The target is the Phage-Barnase-EndoU-ColicinE5/D-RelE like nuclease 2 domain-containing protein.

Target sequence: MESECIARSKNQVPIRLTEERWLHIVTSHTEMNGNILELIKTIEDPETITKGVSDELRCIRFFPNTHLGPKYLMVAYKELSPNDGFIITAYKTSTIRKLIGREIIWTKQS

Starting minibinder: DIVRRYRRKLRRIVKRIIRRQMKNGESEDEVRREILKAVKAFRRTIGGRLRNRHSRRAYMLLFDSAFDLALEYLREWRRRRRRRQ

Here is the predicted structure of the unmutated complex.
Amino acid sequence: MESECIARSKNQVPIRLTEERWLHIVTSHTEMNGNILELIKTIEDPETITKGVSDELRCIRFFPNTHLGPKYLMVAYKELSPNDGFIITAYKTSTIRKLIGREIIWTKQS
Amino acid sequence: DIVRRYRRKLRRIVKRIIRRQMKNGESEDEVRREILKAVKAFRRTIGGRLRNRHSRRAYMLLFDSAFDLALEYLREWRRRRRRRQ
Repeated sequence: MESECIARSKNQVPIRLTEERWLHIVTSHTEMNGNILELIKTIEDPETITKGVSDELRCIRFFPNTHLGPKYLMVAYKELSPNDGFIITAYKTSTIRKLIGREIIWTKQS
Repeated sequence: DIVRRYRRKLRRIVKRIIRRQMKNGESEDEVRREILKAVKAFRRTIGGRLRNRHSRRAYMLLFDSAFDLALEYLREWRRRRRRRQ
């Protein structure tokens, strides 16, 4: 499982991303193709973390200069234990409104 | 360097699979399964050289770049099937 770890979350949980999951993400959200580094940055240095569906967490980060212009990146993930988590999905959106409609559990200061 | 060499090898493998699958008329799901199988086999051949989190990031970047080509060929394959119908 450590060999599939791509990032550590704000809670220092190792977060896995498999080839199958990445393929699913980029076929469902084509704007994510070529953006693994931005996904990693969003997990490691989020601006906001909200709850998702059930036990999901969502990291949100603004990127002013993407190939599609300014975008928010959302990364949905789970933390199964202090030593295991995984990416569920990710996408880009131009507005934060729908993203912050869920319960905010952490926000980066300053 | 070795990262560029691995990227080229993976892209050739994926391209060859797609070309074969298009010729054989296989479904999109069958193509995806074969690509994933080939990628997993490729990961094992380079696994000894990519042993930590930063190596996983490098590998996933290689994987993602190979699928630029795969997505284009899958789109073309779907267009050809629609025209035949």

All the structures here were modeled, so every effect on binding is a prediction rather than a measurement.

The first mutant was M60L, in the binder's third helix. The methionine lay against the target's I6, L17, E19, W22 and I36, a mostly hydrophobic cluster. Predicted binding was diminished by the edit, and the starting design remained the current lead. The mutant had no reliable pose from which to read new contacts. Leucine is also hydrophobic, but it is shorter and branched, and may have fitted the cluster less well than flexible methionine.

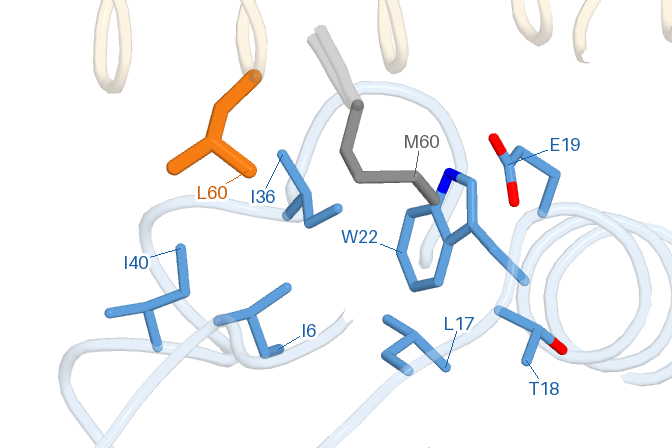
M60L, with the old side chain in gray, the new one in orange, and target residues including I6, L17, W22 and I36 in blue. The close-ups each come from a single predicted structure, whose polar contacts are dashed; the text goes by what most predictions agree on, which may be fewer bonds.

L36M/D64N changed the second and third helices together. The binder's L36 rested on target E19, E20 and L23, while D64 touched W22 and hydrogen-bonded to it and to the backbone of G34. This variant engaged the target less strongly in the model than the current lead did, and its placement was uncertain. Asparagine swaps one of aspartate's accepting oxygens for a donor group, which could have upset those bonds, but the methionine may also have contributed.

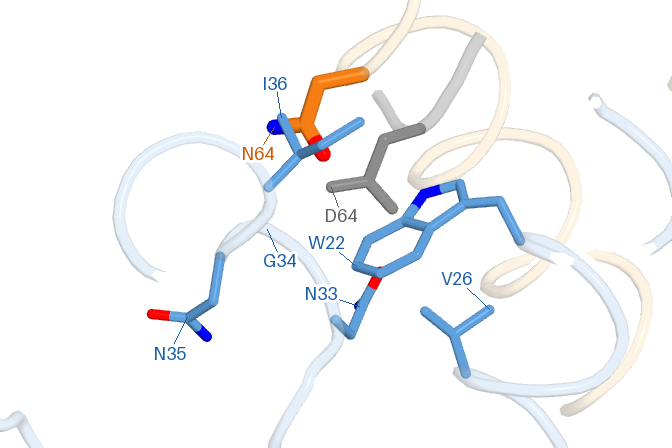
D64N beside target W22, N33, G34, N35 and I36.

K40N replaced a second-helix lysine that formed a salt bridge with the target's E20. When it was introduced, the predicted complex was weaker. No dependable pose emerged, but a short, neutral asparagine cannot make a salt bridge, and that loss is a likely reason.

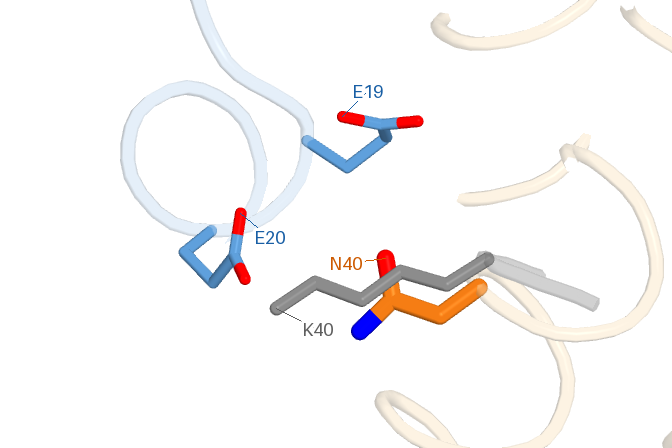
K40N near target E19 and E20, with the mutant laid onto the earlier design's pose.

R57D/F63N altered two third-helix residues. R57 hydrogen-bonded to the backbone of target I6, touched I40 and paired with E44, while F63 leaned on E19 and W22. With these edits, the modeled binder appeared to bind less tightly, and it found no clear resting place. Aspartate could have repelled E44, and asparagine offered little of the ring's hydrophobic surface. The two effects could not be separated.

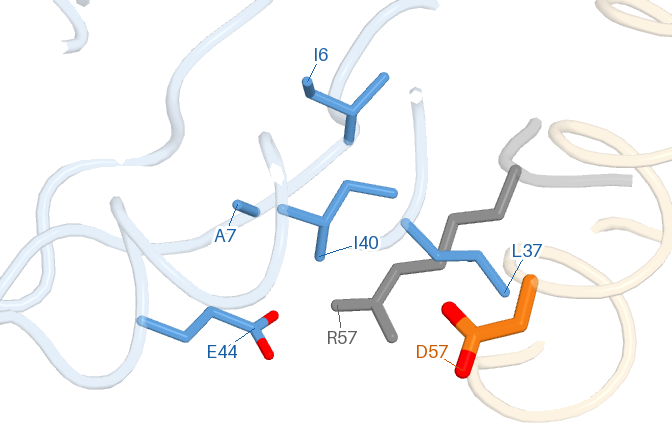
R57D with target I6, A7, L37, I40 and E44.

K40V put a small hydrophobic side chain in place of the lysine paired with target E20. It was expected to weaken binding, and the model could not position the mutant with confidence. Polar asparagine and nonpolar valine had now fared alike, which suggests that what mattered was the reach and positive charge that both lack.

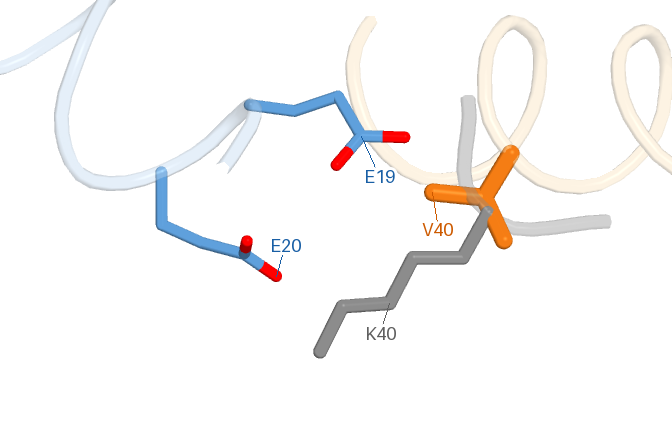
K40V next to target E19 and E20.

R56L/D64N combined two third-helix edits. R56 touched target E4, hydrogen-bonded to the L17 backbone and formed a salt bridge with E19, while D64 bonded to W22 and G34. Together the edits made predicted binding much weaker, leaving no trustworthy pose. Leucine cannot supply either of arginine's polar interactions, which may explain why the drop exceeded that of L36M/D64N. Still, neither R56L nor D64N was tested alone.

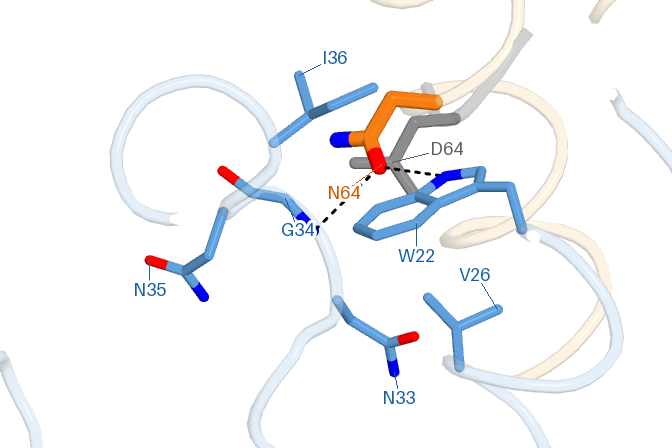
D64N among target W22, V26, N33, G34 and I36.

The next mutant, M60F, placed an aromatic ring where the methionine met target I6, L17, E19, W22 and I36. Computed binding was reduced, and the geometry of the complex stayed unresolved. With both leucine and the larger phenylalanine falling short, shape and flexibility seemed to count for more here than hydrophobicity alone.

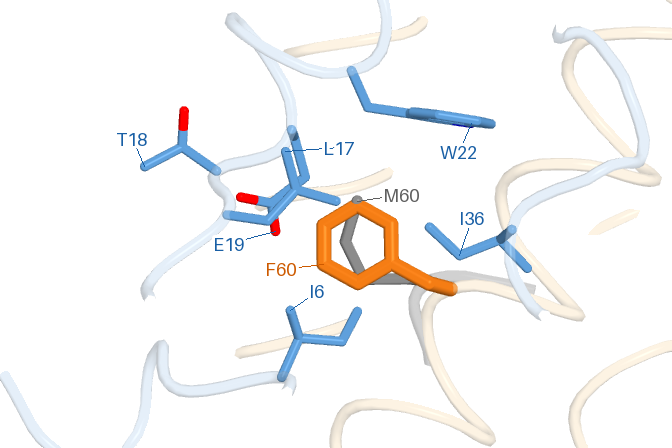
M60F against target I6, L17, E19, W22 and I36.

R43V/M60P paired an edit at that same methionine with one in the second helix. R43 hydrogen-bonded to target S3, including its backbone, and formed salt bridges with E4 and E19. The variant was predicted to engage the target less strongly than the current lead, and it did not dock convincingly. Valine has none of arginine's polar chemistry, and proline tends to break a helix, so either could have been responsible.

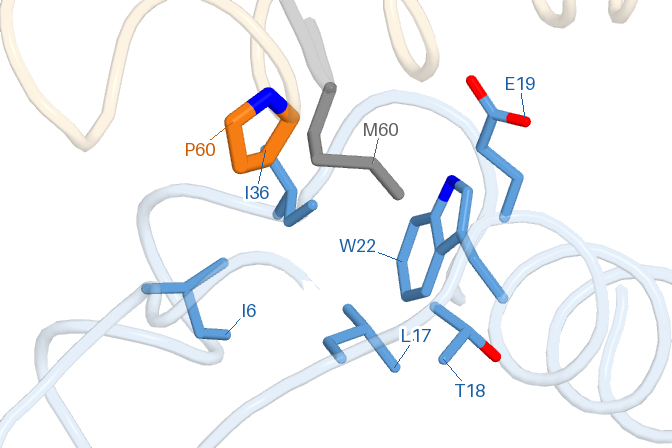
M60P with target I6, L17, E19, W22 and I36.

V39R lengthened a second-helix side chain that only grazed the target's E19. When it was introduced, the modeled complex was much weaker, with no well-defined pose. An arginine near a glutamate looks attractive on paper, and the contacts do not explain the result. One possibility is that it crowded a spot where the binder's R43 and R56 already paired with E19.

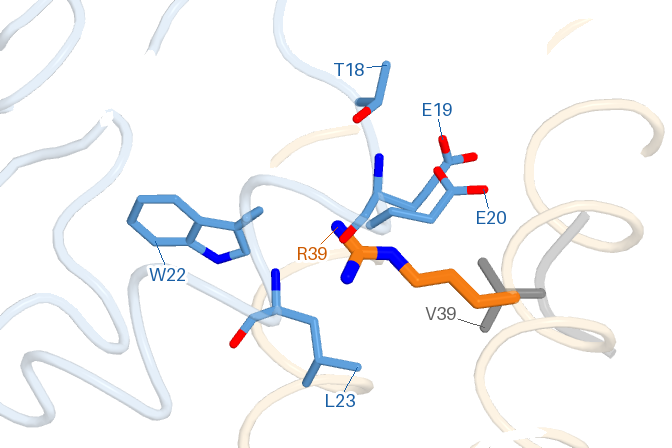
V39R near target T18, E19, E20 and L23, with the mutant laid onto the earlier design's pose.

M60I tried a side chain that branches close to the backbone at the methionine's site among target I6, L17, E19, W22 and I36. With it, the binder appeared to bind less tightly in the prediction, and its pose was doubtful. Leucine, phenylalanine and isoleucine had all underperformed, consistent with a site that, in this arrangement, suited a slender, unbranched chain.

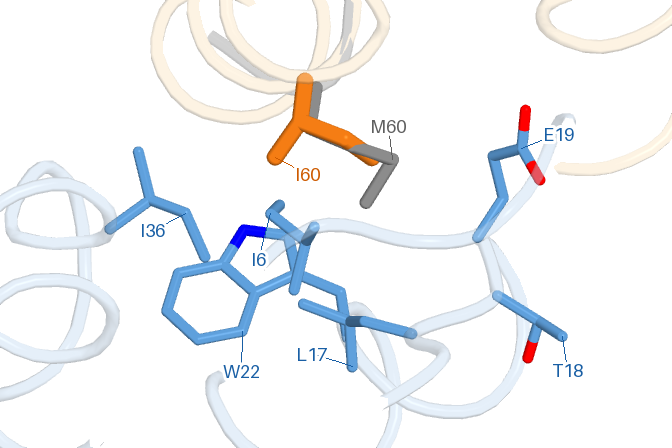
M60I beside target I6, L17, E19, W22 and I36.

F67I exchanged a third-helix phenylalanine whose contact was with the target's L23. The edit was expected to improve binding greatly, and the mutant became the current lead. The binder shifted, and I67 nestled against E19 and W22 as well as L23. The binder's K40 and R43 gained packing against E19, and R43 also bonded to the L17 backbone. R53 left target C5 and I6, ending its close approach to the like-charged R8. The more compact isoleucine probably let the helix settle against the target in a way the rigid ring had prevented.

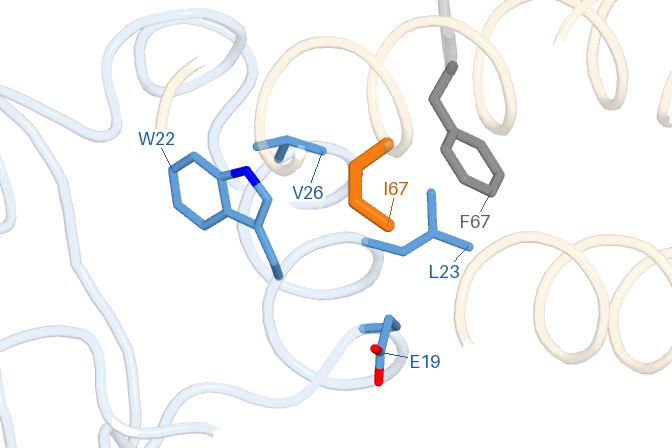
F67I with target E19, W22, L23 and V26, with the old binder laid onto the new pose.

L61V, built on this new lead, shortened a third-helix leucine that lay against target L37. It made predicted binding much weaker. Valine still reached L37, but the pose moved. The binder's R56 gave up a hydrogen bond to the I6 backbone and returned to its starting partners, E4, L17 and E19. V39 lost E19, and R43 lost its bond to L17. Leucine's length and shape may have been needed to hold the newer arrangement.

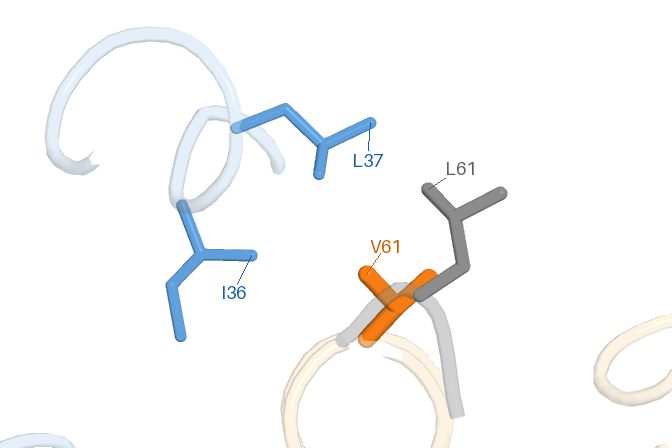
L61V next to target I36 and L37.

Then came I67T, at the isoleucine touching target E19, W22 and L23. Modeled binding was diminished by it. Threonine kept W22 and L23 but lost E19. It branches like isoleucine but is smaller and carries a hydroxyl, so it probably covered this largely nonpolar surface less well.

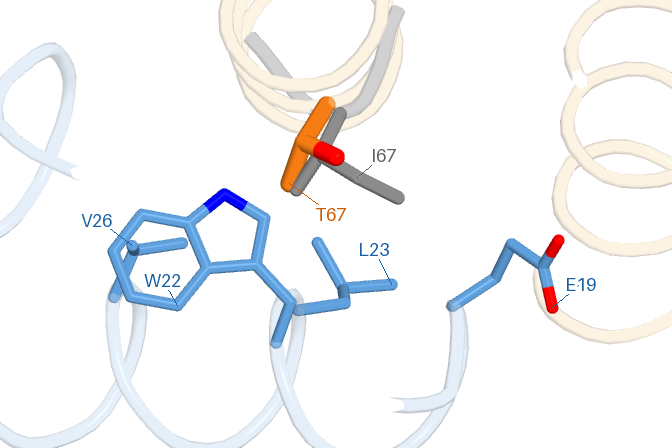
I67T facing target E19, W22, L23 and V26.

L61I/I67V made two conservative swaps, at the leucine on target L37 and the isoleucine on E19, W22 and L23. In the prediction, this variant engaged the target far less strongly than the current lead did. I61 kept L37, but V67 touched only L23. The pose shifted, with R56 again returning to its starting partners, V39 and K40 losing their packing on E19, and R43 losing its bond to L17. Either edit could have done this. Isoleucine shares the early branch of the valine tried at 61, and valine is small like the threonine tried at 67.

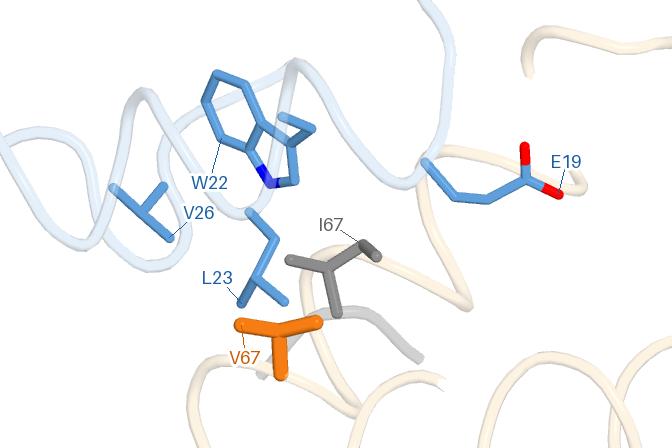
I67V with target E19, W22, L23 and V26.

R49K/Y59R changed a second-helix arginine with no lasting target contact and a third-helix tyrosine that by now only brushed target S3. When the pair was introduced, the computed complex was tighter, and this mutant became the current lead. Neither new side chain held a contact, while V39 lost E19 and R43 lost its bond to the L17 backbone, so the contacts do not account for the gain. Extra positive charge near an acidic surface might have helped, but neither edit can be credited alone.

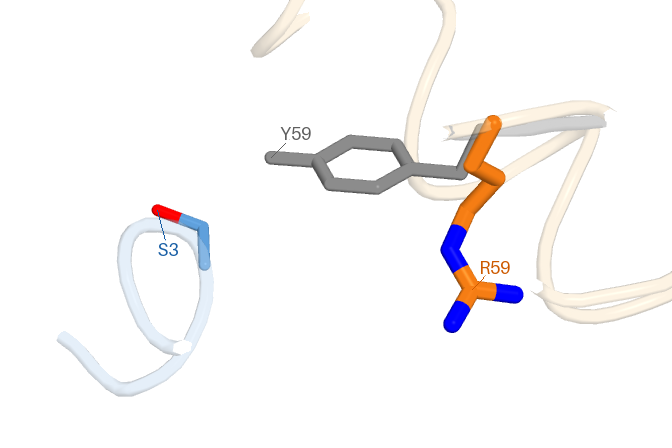
Y59R and the target's S3.

I2T/R80L edited opposite ends of the binder, in the first and third helices, where neither residue had a regular partner on the target. With both edits, the modeled binder appeared to bind far less tightly. The new residues also stayed clear of the target, yet the pose changed. The binder's R32 left L23, its L36 left E19 and E20, and R56 went back to E4, L17 and E19. The cause was presumably indirect, perhaps a change in how the binder's helices sat together.

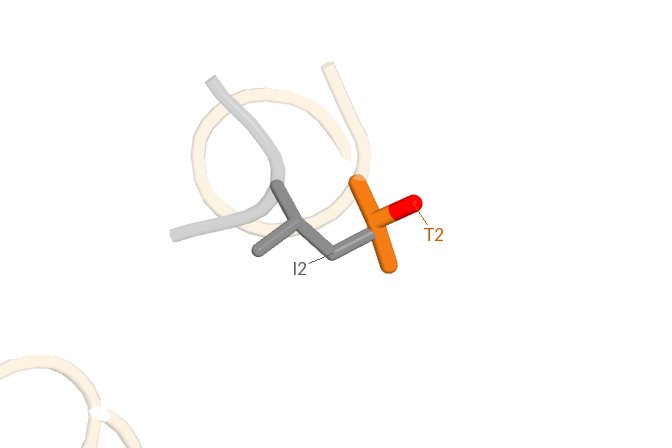
I2T, with the old binder laid onto the new pose and no target residue near enough to draw.

S55A replaced a serine in the loop before the third helix, which had no sustained contact with the target. It was expected to leave binding about as it was, and it was not carried forward. Alanine made no contact either. V39 regained E19, and R43 picked up packing and a backbone hydrogen bond with target E4, but these additions evidently counted for little.

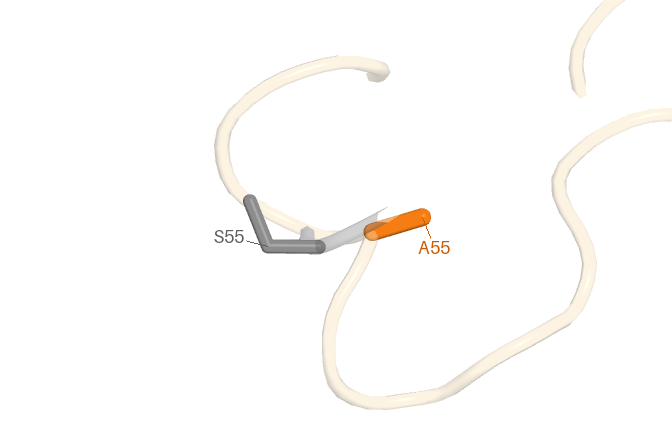
S55A, with no target residue close enough to be shown.

R75N shortened a third-helix arginine that just skimmed the target's T30. It made essentially no difference to predicted binding, and the current lead stayed in place. Asparagine had no steady contact, which suggests that neither the glancing touch nor the charge had contributed much.

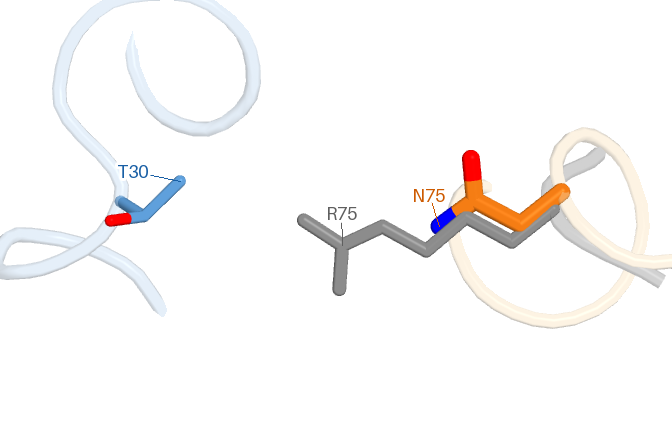
R75N near the target's T30.

R43V, this time alone, removed the second-helix arginine that lay against target E19 and formed a salt bridge with it. Predicted binding was greatly diminished. Valine made no lasting contact, and the binder shifted. Its R32 lost L23 and its L36 lost E19 and E20, while K40 moved onto L23 and R56 returned to E4 and L17. The long, charged arginine probably helped fix the second helix in place.

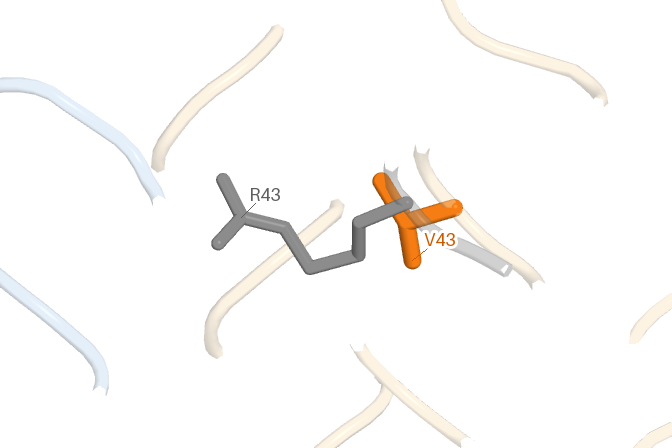
R43V, with the old binder laid onto the new pose and no target residue within drawing range.

The best design overall was R49K/Y59R/F67I. It was predicted to bind far better than the start, and its interface was modeled with confidence.

Final sequence: DIVRRYRRKLRRIVKRIIRRQMKNGESEDEVRREILKAVKAFRRTIGGKLRNRHSRRARMLLFDSAIDLALEYLREWRRRRRRRQ

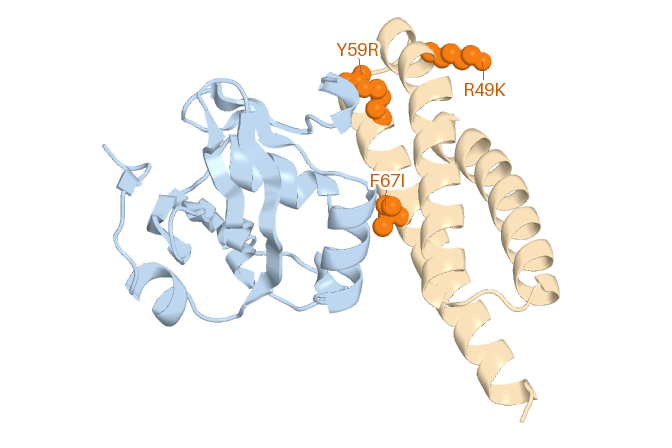
The final complex, with the target in pale blue, the binder in pale orange and the side chains that differ from the start as orange spheres.

For this target, the predictions favor a third helix with closely fitted hydrophobic side chains. Isoleucine at binder position 67 covered target E19, W22 and L23, doing better than bulky phenylalanine or small, polar threonine. Leucine at 61 suited L37 better than valine. M60 ended up against I6, L37 and I40, and beat every replacement, though these were tried only before the pose shifted. F63 lay against L17, E19, W22 and I36, and L71 added contact with L23.

On the second helix, the predictions favor long, positive side chains facing the target's acidic pair, with K40 on E20 and R43 on E19. Beside them, the binder's L36 covered E19, E20 and L23, and R32 touched L23. Other polar contacts came from the third helix. R56 paired with E44 and bonded to the I6 backbone, D64 bonded to W22 and the backbone from G34 to I36, and D68 bonded to N33. None of those three was changed alone, so the case for keeping them is less direct.

The models argue against short, neutral residues at 40 or 43, arginine at 39, and the assumption that one hydrophobic side chain can stand in for another. Positions 55 and 75 tolerated the edits tried, but paired edits away from the main contacts moved predicted binding in both directions. After F67I, most of the losses came with R56 sliding back toward E4 and L17, so the predictions favor designs that hold the newer pose.